Biochemist: The target is a DUF551 domain-containing protein from Enterobacteriaceae.

Target sequence: MNTWLTGFQTETHCTETDVYMLIEAENLALAEAGAMSMGRTWWPDVKEDSADHCRLYPERKVWFSSIVLLDDVENTVLRGLKFLDWWIVTGTPEWPVIRDRCDMDWQEYTQ

Starting minibinder: SMSPREQRAQEILDAIDFFDAADSFEELAERVRKLKENQPDDPVLQAIAADAASQDSMEEKREMLENWRQIARRLLAQ

The predicted pose of the binder on its target:
């Protein structure tokens, strides 16, 4: 399995803030599918263009900004960050299954 | 003479030292902005900066950054 650092940007009243999380997956396609699935919760919904957008909130936009494969040094350092969520993505790119290391479903955290 | 692995660890250590030198969260934010101008597409260093900025006090920021420094140094010794 490989580990990616995924970045999301939020925009509120012309202020941009970065949010990061770790994704473990077998390959990039699966990691991207997991990141896009998680991002749909708060990115604007865009039909027909395959862009991954969450639903609009009145004051906020969130979009997927980056995905970087980590080497062993970066992985070791970033695993200690207390604010980073660490998600494991399995299944297929069409049907990603997203869980944390305690086997809890992503959907349970976003409710 | 440094391997790519060792060079990356040193880059991370240099960034940690740069953030640790800030005496306030206002100065930390300025140092993060300067790093972003010089290395705009390095989300790993930005994530470390965000962790430091999320601490409740400058003492906790220093302690968190020291923990990251020791991890990176251990990797250099291998």
């Amino acid at each position: 399995m490989n580990t990616w650092l995924t970045g999301f940007q939020t925009e509120t009243h012309c202020t941009e803030t970065d949010v990061y999380m770790l994704i473990e997956a077998e390959n990039l396609a699966l990691a991207e599918a997991g990141a896009m699935s998680m991002g749909r919760t708060w990115w604007p919904d865009v039909k027909e263009d395959s862009a991954d957008h969450c639903r609009l909130y009145p004051e906020r936009k969130v979009w997927f900004s980056s995905i970087v494969l980590l080497d062993d040094v970066e992985n070791t350092v970033l695993r200690g960050l207390k604010f980073l969520d660490w998600w494991i993505v399995t299944g297929t790119p069409e049907w990603p299954v997203i869980r944390d290391r305690c086997d809890m479903d992503w959907q349970e955290y976003t409710q | 003479s440094m391997s790519p692995r060792e060079q990356r660890a040193q880059e991370i250590l240099d960034a940690i030292d740069f953030f640790d030198a800030a005496d306030s969260f206002e100065e930390l934010a300025e140092r993060v902005r300067k790093l972003k101008e010089n290395q705009p597409d390095d989300p790993v260093l930005q994530a470390i900066a965000a962790d430091a900025a999320s601490q409740d006090s400058m003492e906790e920021k220093r302690e968190m950054l020291e923990n990251w420094r020791q991890i990176a140094r251990r990797l250099l010794a291998q």

All structures and binding outcomes here are computational predictions, not measurements.

Do the first round's binder substitutions, Ala50Asn and Trp68Arg, leave binding better or worse?

Structural biologist: Better, by prediction, so both carry forward. In helix 4, Trp68 lies against target Val77, Gly80 and Leu81; arginine keeps the Leu81 contact and hydrogen-bonds to the Gly80 backbone. Position 50, in helix 3, only grazes the target either way. Binder Asp51 also gains a hydrogen bond to the backbone of target Lys82. These bonds may help, though neither substitution can take sole credit.

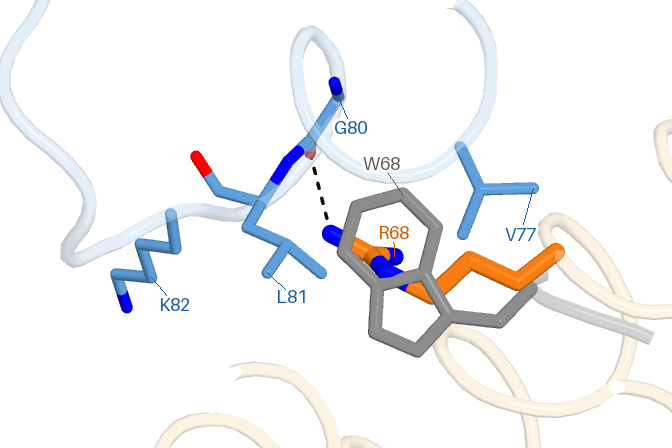
Trp68Arg, with the old side chain gray, the new one orange, and target Val77, Gly80, Leu81 and Lys82 blue. In every panel, a dashed line is a polar contact in that particular model; the description keeps to bonds found in a majority of the models.

Biochemist: Is the Arg8Gln, Ser54Thr variant stronger or weaker than the running best?

Structural biologist: Much weaker, as modelled, with no reliable placement on the target. Arg8, in helix 1, forms a salt bridge with target Glu74, while Ser54, in helix 3, touches target Phe83. Disturbing either contact could be responsible.

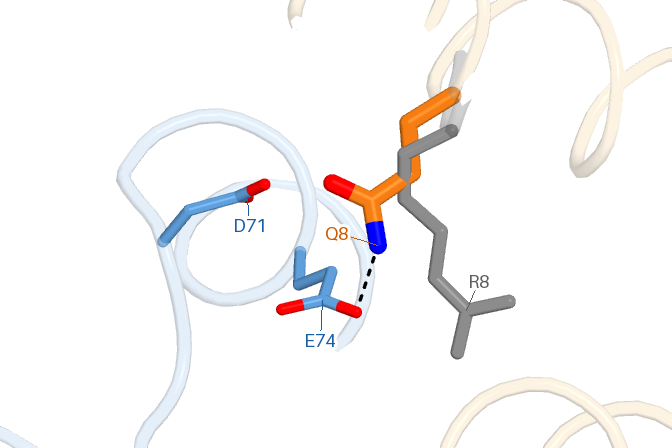
Arg8Gln beside target Asp71 and Glu74.

Biochemist: How do Arg8Val and Asn50Leu affect complex formation?

Structural biologist: It is predicted to be strongly disfavoured, and the bound arrangement is uncertain. Asn50 merely brushes target Asp18 and Tyr20, so I suspect the valine, which offers target Glu74 no polar partner.

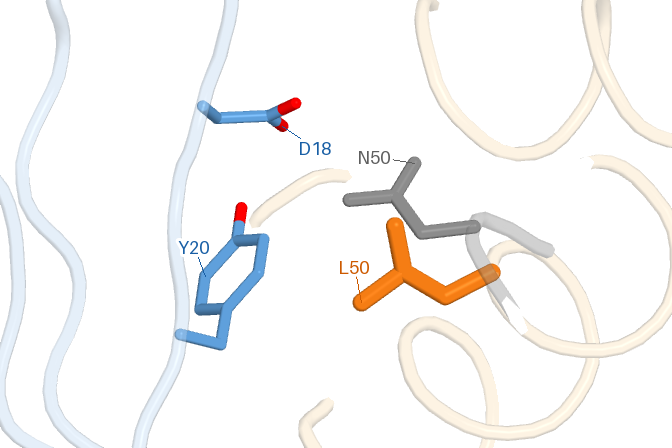
Asn50Leu, overlaid on the earlier pose, near target Asp18 and Tyr20.

Biochemist: Are Arg8His and Asp51Leu beneficial, detrimental or neutral?

Structural biologist: Highly detrimental in the prediction, which yields no convincing complex. Besides changing the partner of target Glu74, this removes the helix 3 aspartate that hydrogen-bonds to the backbone of target Lys82 and Phe83. Leucine's side chain cannot make such bonds.

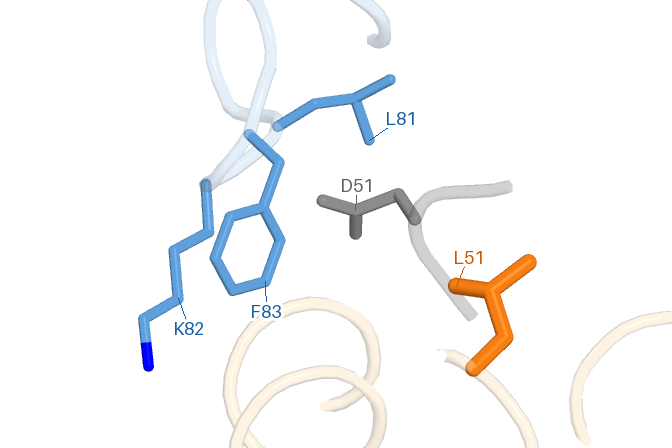
Asp51Leu, overlaid on the earlier pose, near target Leu81, Lys82 and Phe83.

Biochemist: Is binding better or worse with Arg5Glu and Ala47Gly?

Structural biologist: Far worse, as computed, with no dependable pose. Arg5, in helix 1, pairs with target Asp72, which glutamate could repel. Ala47 rests against target Leu5 and Tyr20; glycine removes its methyl group and may loosen helix 3.

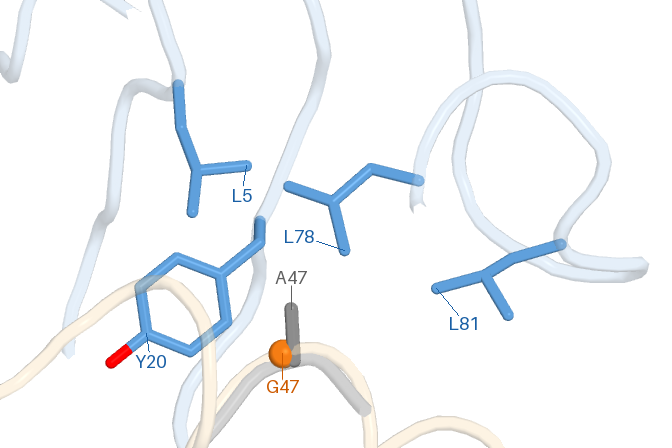
Ala47Gly among target Leu5, Tyr20, Leu78 and Leu81.

Biochemist: Do Gln55Leu and Arg68Val make a stronger or weaker binder?

Structural biologist: A much stronger one, by prediction, and it becomes the running best. Loop residue Gln55 skims target Lys82 and Phe83, whereas leucine settles against the Phe83 ring. Val68 gives up the hydrogen bond to target Gly80 and only grazes target Val77 and Leu81. Nonpolar side chains plausibly suit these greasy surfaces, but their contributions cannot be separated.

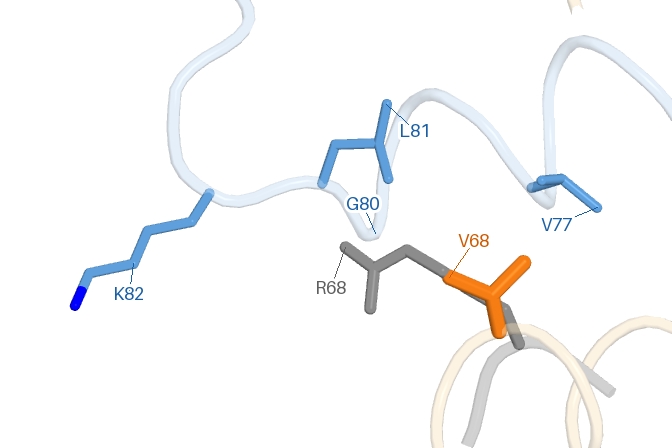
Arg68Val beside target Val77, Gly80, Leu81 and Lys82.

Biochemist: What do Val68Leu and Ala72Val do to complex formation?

Structural biologist: They are predicted to favour it, and both are kept. The longer Leu68 packs against target Val77, Gly80 and Leu81, probably filling space that valine leaves open. One turn along helix 4, Val72 lightly touches target Val77, where alanine has no lasting contact.

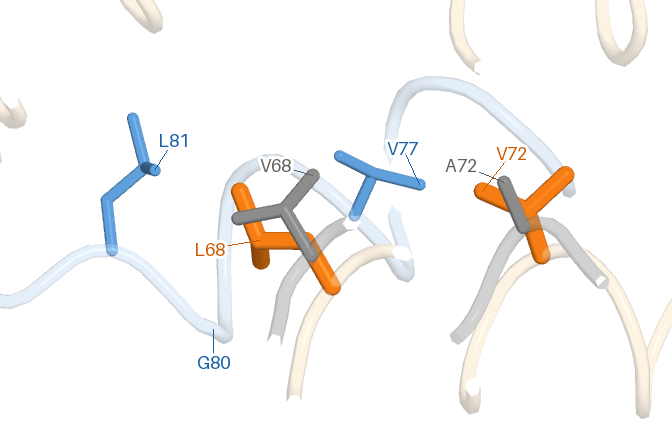
Val68Leu and Ala72Val near target Val77, Gly80 and Leu81.

Biochemist: How would you label Arg8Gln with Val44Ile?

Structural biologist: Strongly detrimental, as modelled. Gln8 still touches target Glu74, but the salt bridge is gone. In helix 3, Ile44 meets target Glu74 and Leu78 just as valine does. The lost polar link is a likely cause, although isoleucine's extra bulk could contribute.

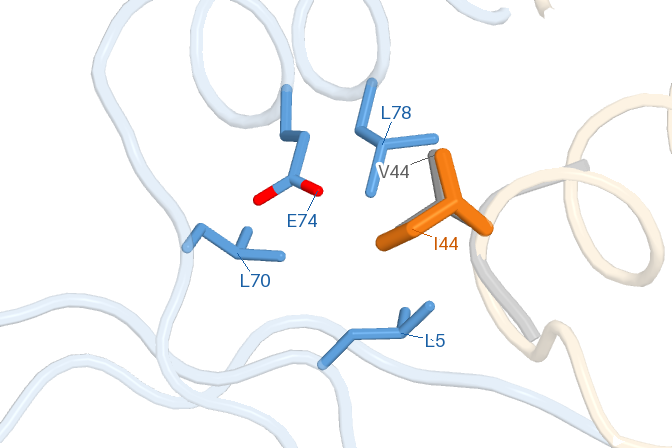
Val44Ile among target Leu5, Leu70, Glu74 and Leu78.

Biochemist: Do Arg5Asn and Ala9Tyr improve or worsen binding?

Structural biologist: They are predicted to worsen it greatly. Asn5 loses arginine's salt bridge to target Asp72 and its contact with target Val73. Nearby in helix 1, Tyr9 engages that valine more fully than alanine does, but binder Ile71 loses target Val77. The added packing apparently cannot compensate.

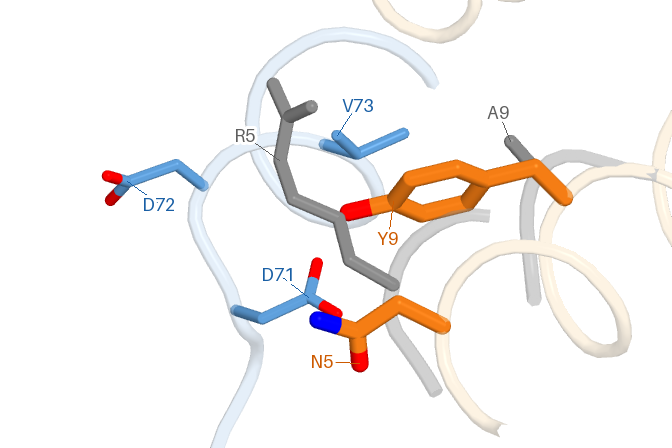
Arg5Asn and Ala9Tyr near target Asp71, Asp72 and Val73.

Biochemist: Is the Ser54Arg, Ile71Tyr variant stronger or weaker?

Structural biologist: Neither; predicted binding is about on par, so the running best stands. Position 54 still touches target Phe83. In helix 4, Tyr71 keeps target Thr76 but loses target Val77. Gains elsewhere, including a salt bridge from binder Glu60 to target Lys82, may offset that.

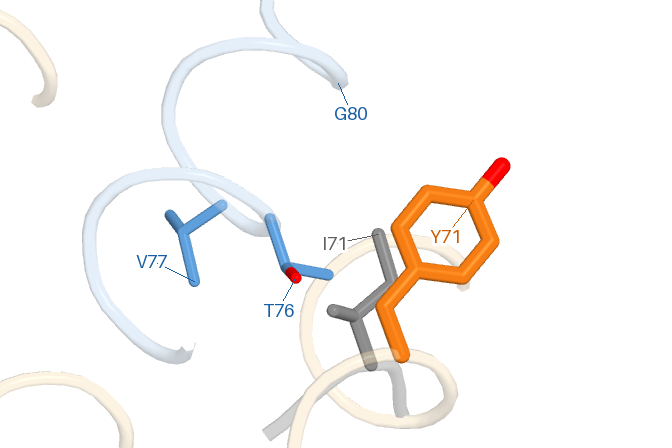
Ile71Tyr beside target Thr76, Val77 and Gly80.

Biochemist: How does complex formation respond to Arg5Ala and Val44Ser?

Structural biologist: It is predicted to be heavily disfavoured, and the binder sits differently. Position 5 leaves target Asp72 and Val73 for Phe83, while position 44 leaves target Glu74 and Leu78 for Val77. Removing a salt bridge and a nonpolar contact together probably undermines the original arrangement.

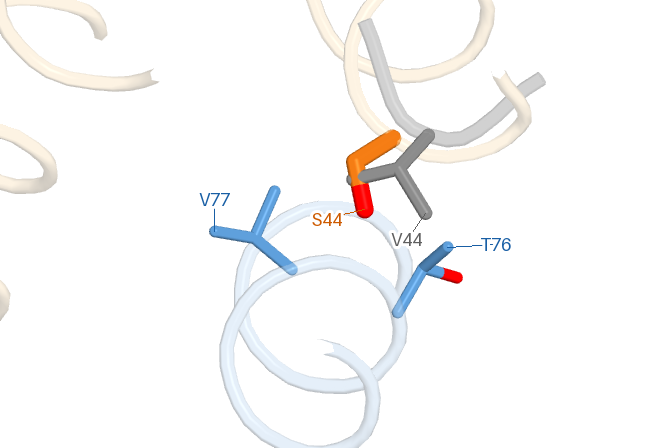
Val44Ser near target Thr76 and Val77, with the old binder overlaid on the new pose.

Biochemist: Which label fits Asp41Asn with Ser54Ala?

Structural biologist: Neutral, as computed, so neither is adopted. Loop position 41 makes no stable target contact before or after. Ala54 touches target Phe83 as serine does, suggesting the hydroxyl is dispensable.

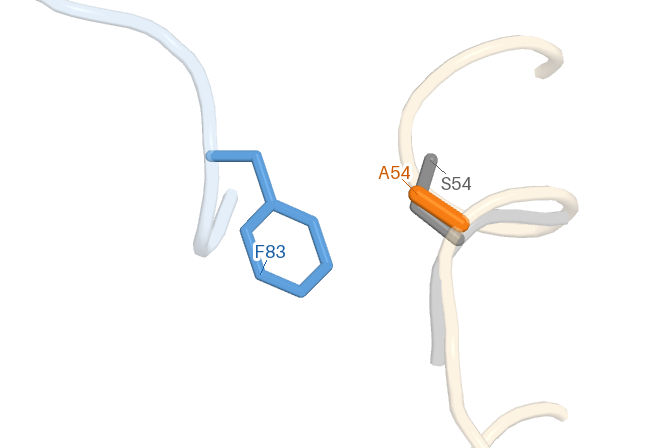
Ser54Ala beside target Phe83.

Biochemist: Is binding better or worse with Ala47Phe and Ser54Leu?

Structural biologist: Far worse, by prediction. Leu54 retains target Phe83, and Phe47 reaches beyond target Leu5 and Tyr20 to Leu78, Leu81 and Leu84. However, binder Gln46 stops packing against target Tyr20, and binder Asn50 loses a hydrogen bond to the backbone of target Asp18. The ring may wedge helix 3 out of place despite touching more residues.

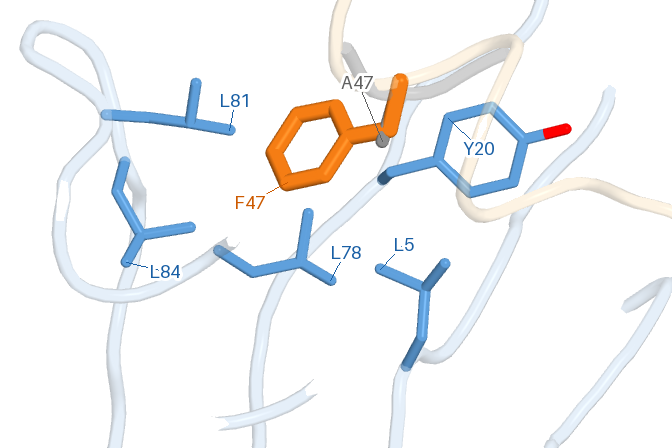
Ala47Phe among target Leu5, Tyr20, Leu78, Leu81 and Leu84.

Biochemist: Do Pro43Glu and Asp51Glu strengthen or weaken binding?

Structural biologist: They sharply weaken modelled binding and change the pose. Pro43, in helix 3, nestles against target Leu5, Tyr20 and Val68; glutamate just skims target Thr76. Position 51 trades its backbone bonds with target Lys82 and Phe83 for contact with target Val73. Charge may suit the proline's site poorly, and Glu51 may be too long for those bonds.

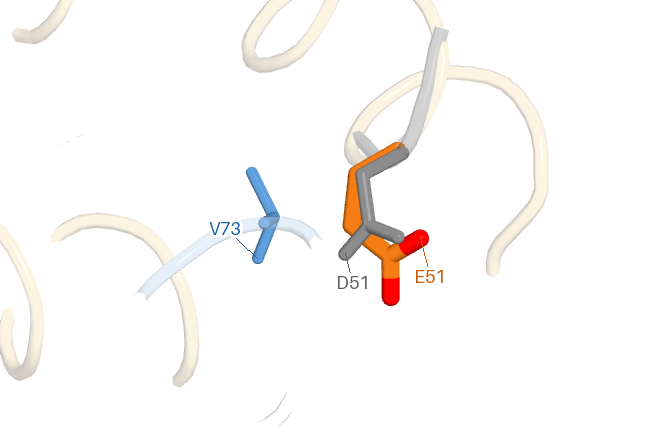
Asp51Glu near target Val73, with the old binder overlaid on the new pose.

Biochemist: What happens to complex formation with Arg8His and Leu75Glu?

Structural biologist: It is predicted to be about unchanged, so the running best stays. His8 replaces the salt bridge to target Glu74 with a hydrogen bond. In helix 4, Glu75 keeps leucine's contacts with target Val73 and Thr76 and hydrogen-bonds to the latter, perhaps balancing repulsion from target Asp72. Tolerance of histidine here points toward Asp51Leu as the problem in round four, though the backgrounds differ.

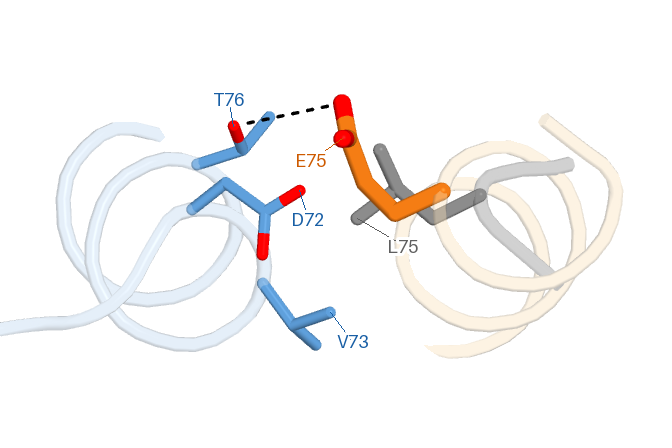
Leu75Glu beside target Asp72, Val73 and Thr76.

Biochemist: Are Arg8Lys and Asp51Thr beneficial, detrimental or neutral?

Structural biologist: Very detrimental, as predicted. Lys8 preserves the salt bridge to target Glu74. Thr51 keeps target Leu81 but loses the backbone bonds to target Lys82 and Phe83, and binder Ser54 parts from that phenylalanine. Position 51 is therefore the likelier cause.

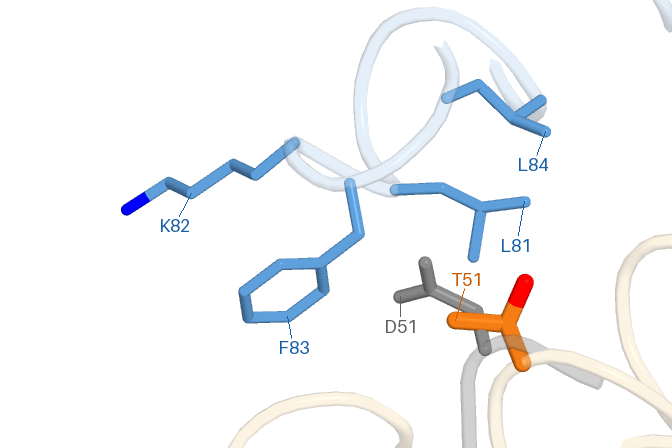
Asp51Thr near target Leu81, Lys82, Phe83 and Leu84.

Biochemist: Do Asn50Leu and Asp56Glu leave binding better or worse?

Structural biologist: Neither; computed binding is about equal, and they are not kept. Leu50 exchanges a hydrogen bond to the backbone of target Asp18 for packing against that residue and target Tyr20, seemingly an even trade. Loop position 56 has no persistent target contact either way.

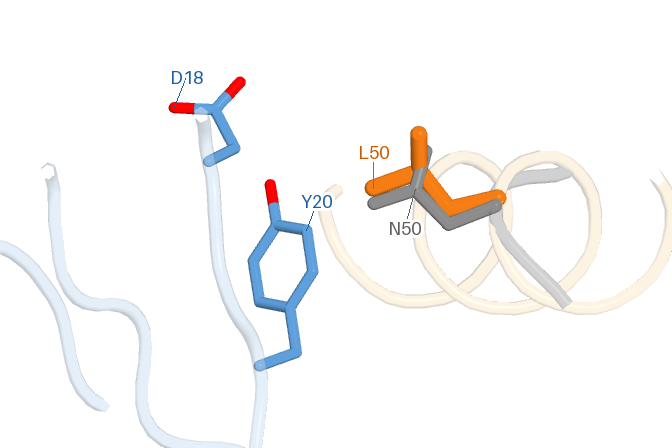
Asn50Leu beside target Asp18 and Tyr20.

Biochemist: Which design is best overall?

Structural biologist: The one from round seven, carrying Ala50Asn, Gln55Leu, Trp68Leu and Ala72Val. It is predicted to bind far better than the start, with a confidently modelled interface.

Its sequence: SMSPREQRAQEILDAIDFFDAADSFEELAERVRKLKENQPDDPVLQAIANDAASLDSMEEKREMLENLRQIVRRLLAQ

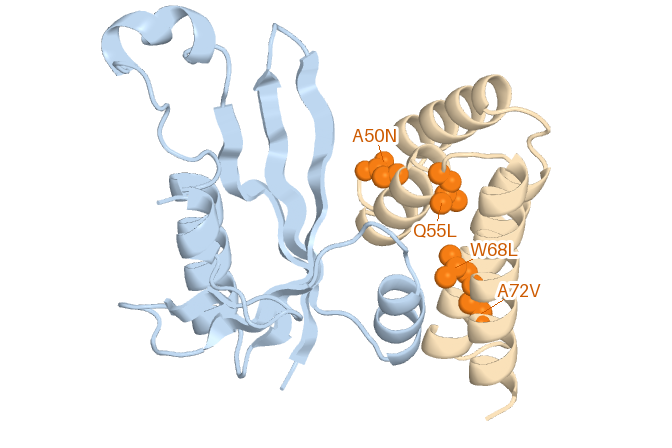
The final complex, with the target pale blue, the binder pale orange, and side chains that differ from the start as orange spheres.

Biochemist: So what does this target want from a binder?

Structural biologist: The predictions favour nonpolar packing held in place by specific polar links. Binder Leu55 covers target Phe83, and Leu68 fits against target Val77, Gly80 and Leu81, with binder Ile71 and Leu75 continuing along that target helix. Compact binder residues seem to suit helix 3: Pro43 and Ala47 against target Leu5 and Tyr20, and Val44 against target Leu78.

For polar links, they favour Asp51 for the backbone of target Lys82 and Phe83, Arg5 for target Asp72, and Arg8, or possibly histidine, for target Glu74. Binder positions 50 and 54 look more permissive.

Because the substitutions come in pairs, individual blame is inferred. Still, the predictions argue against replacing binder Arg5 or Asp51, and against glutamine or valine at 8, glutamate at 43, serine or isoleucine at 44, and glycine or a bulky ring at 47.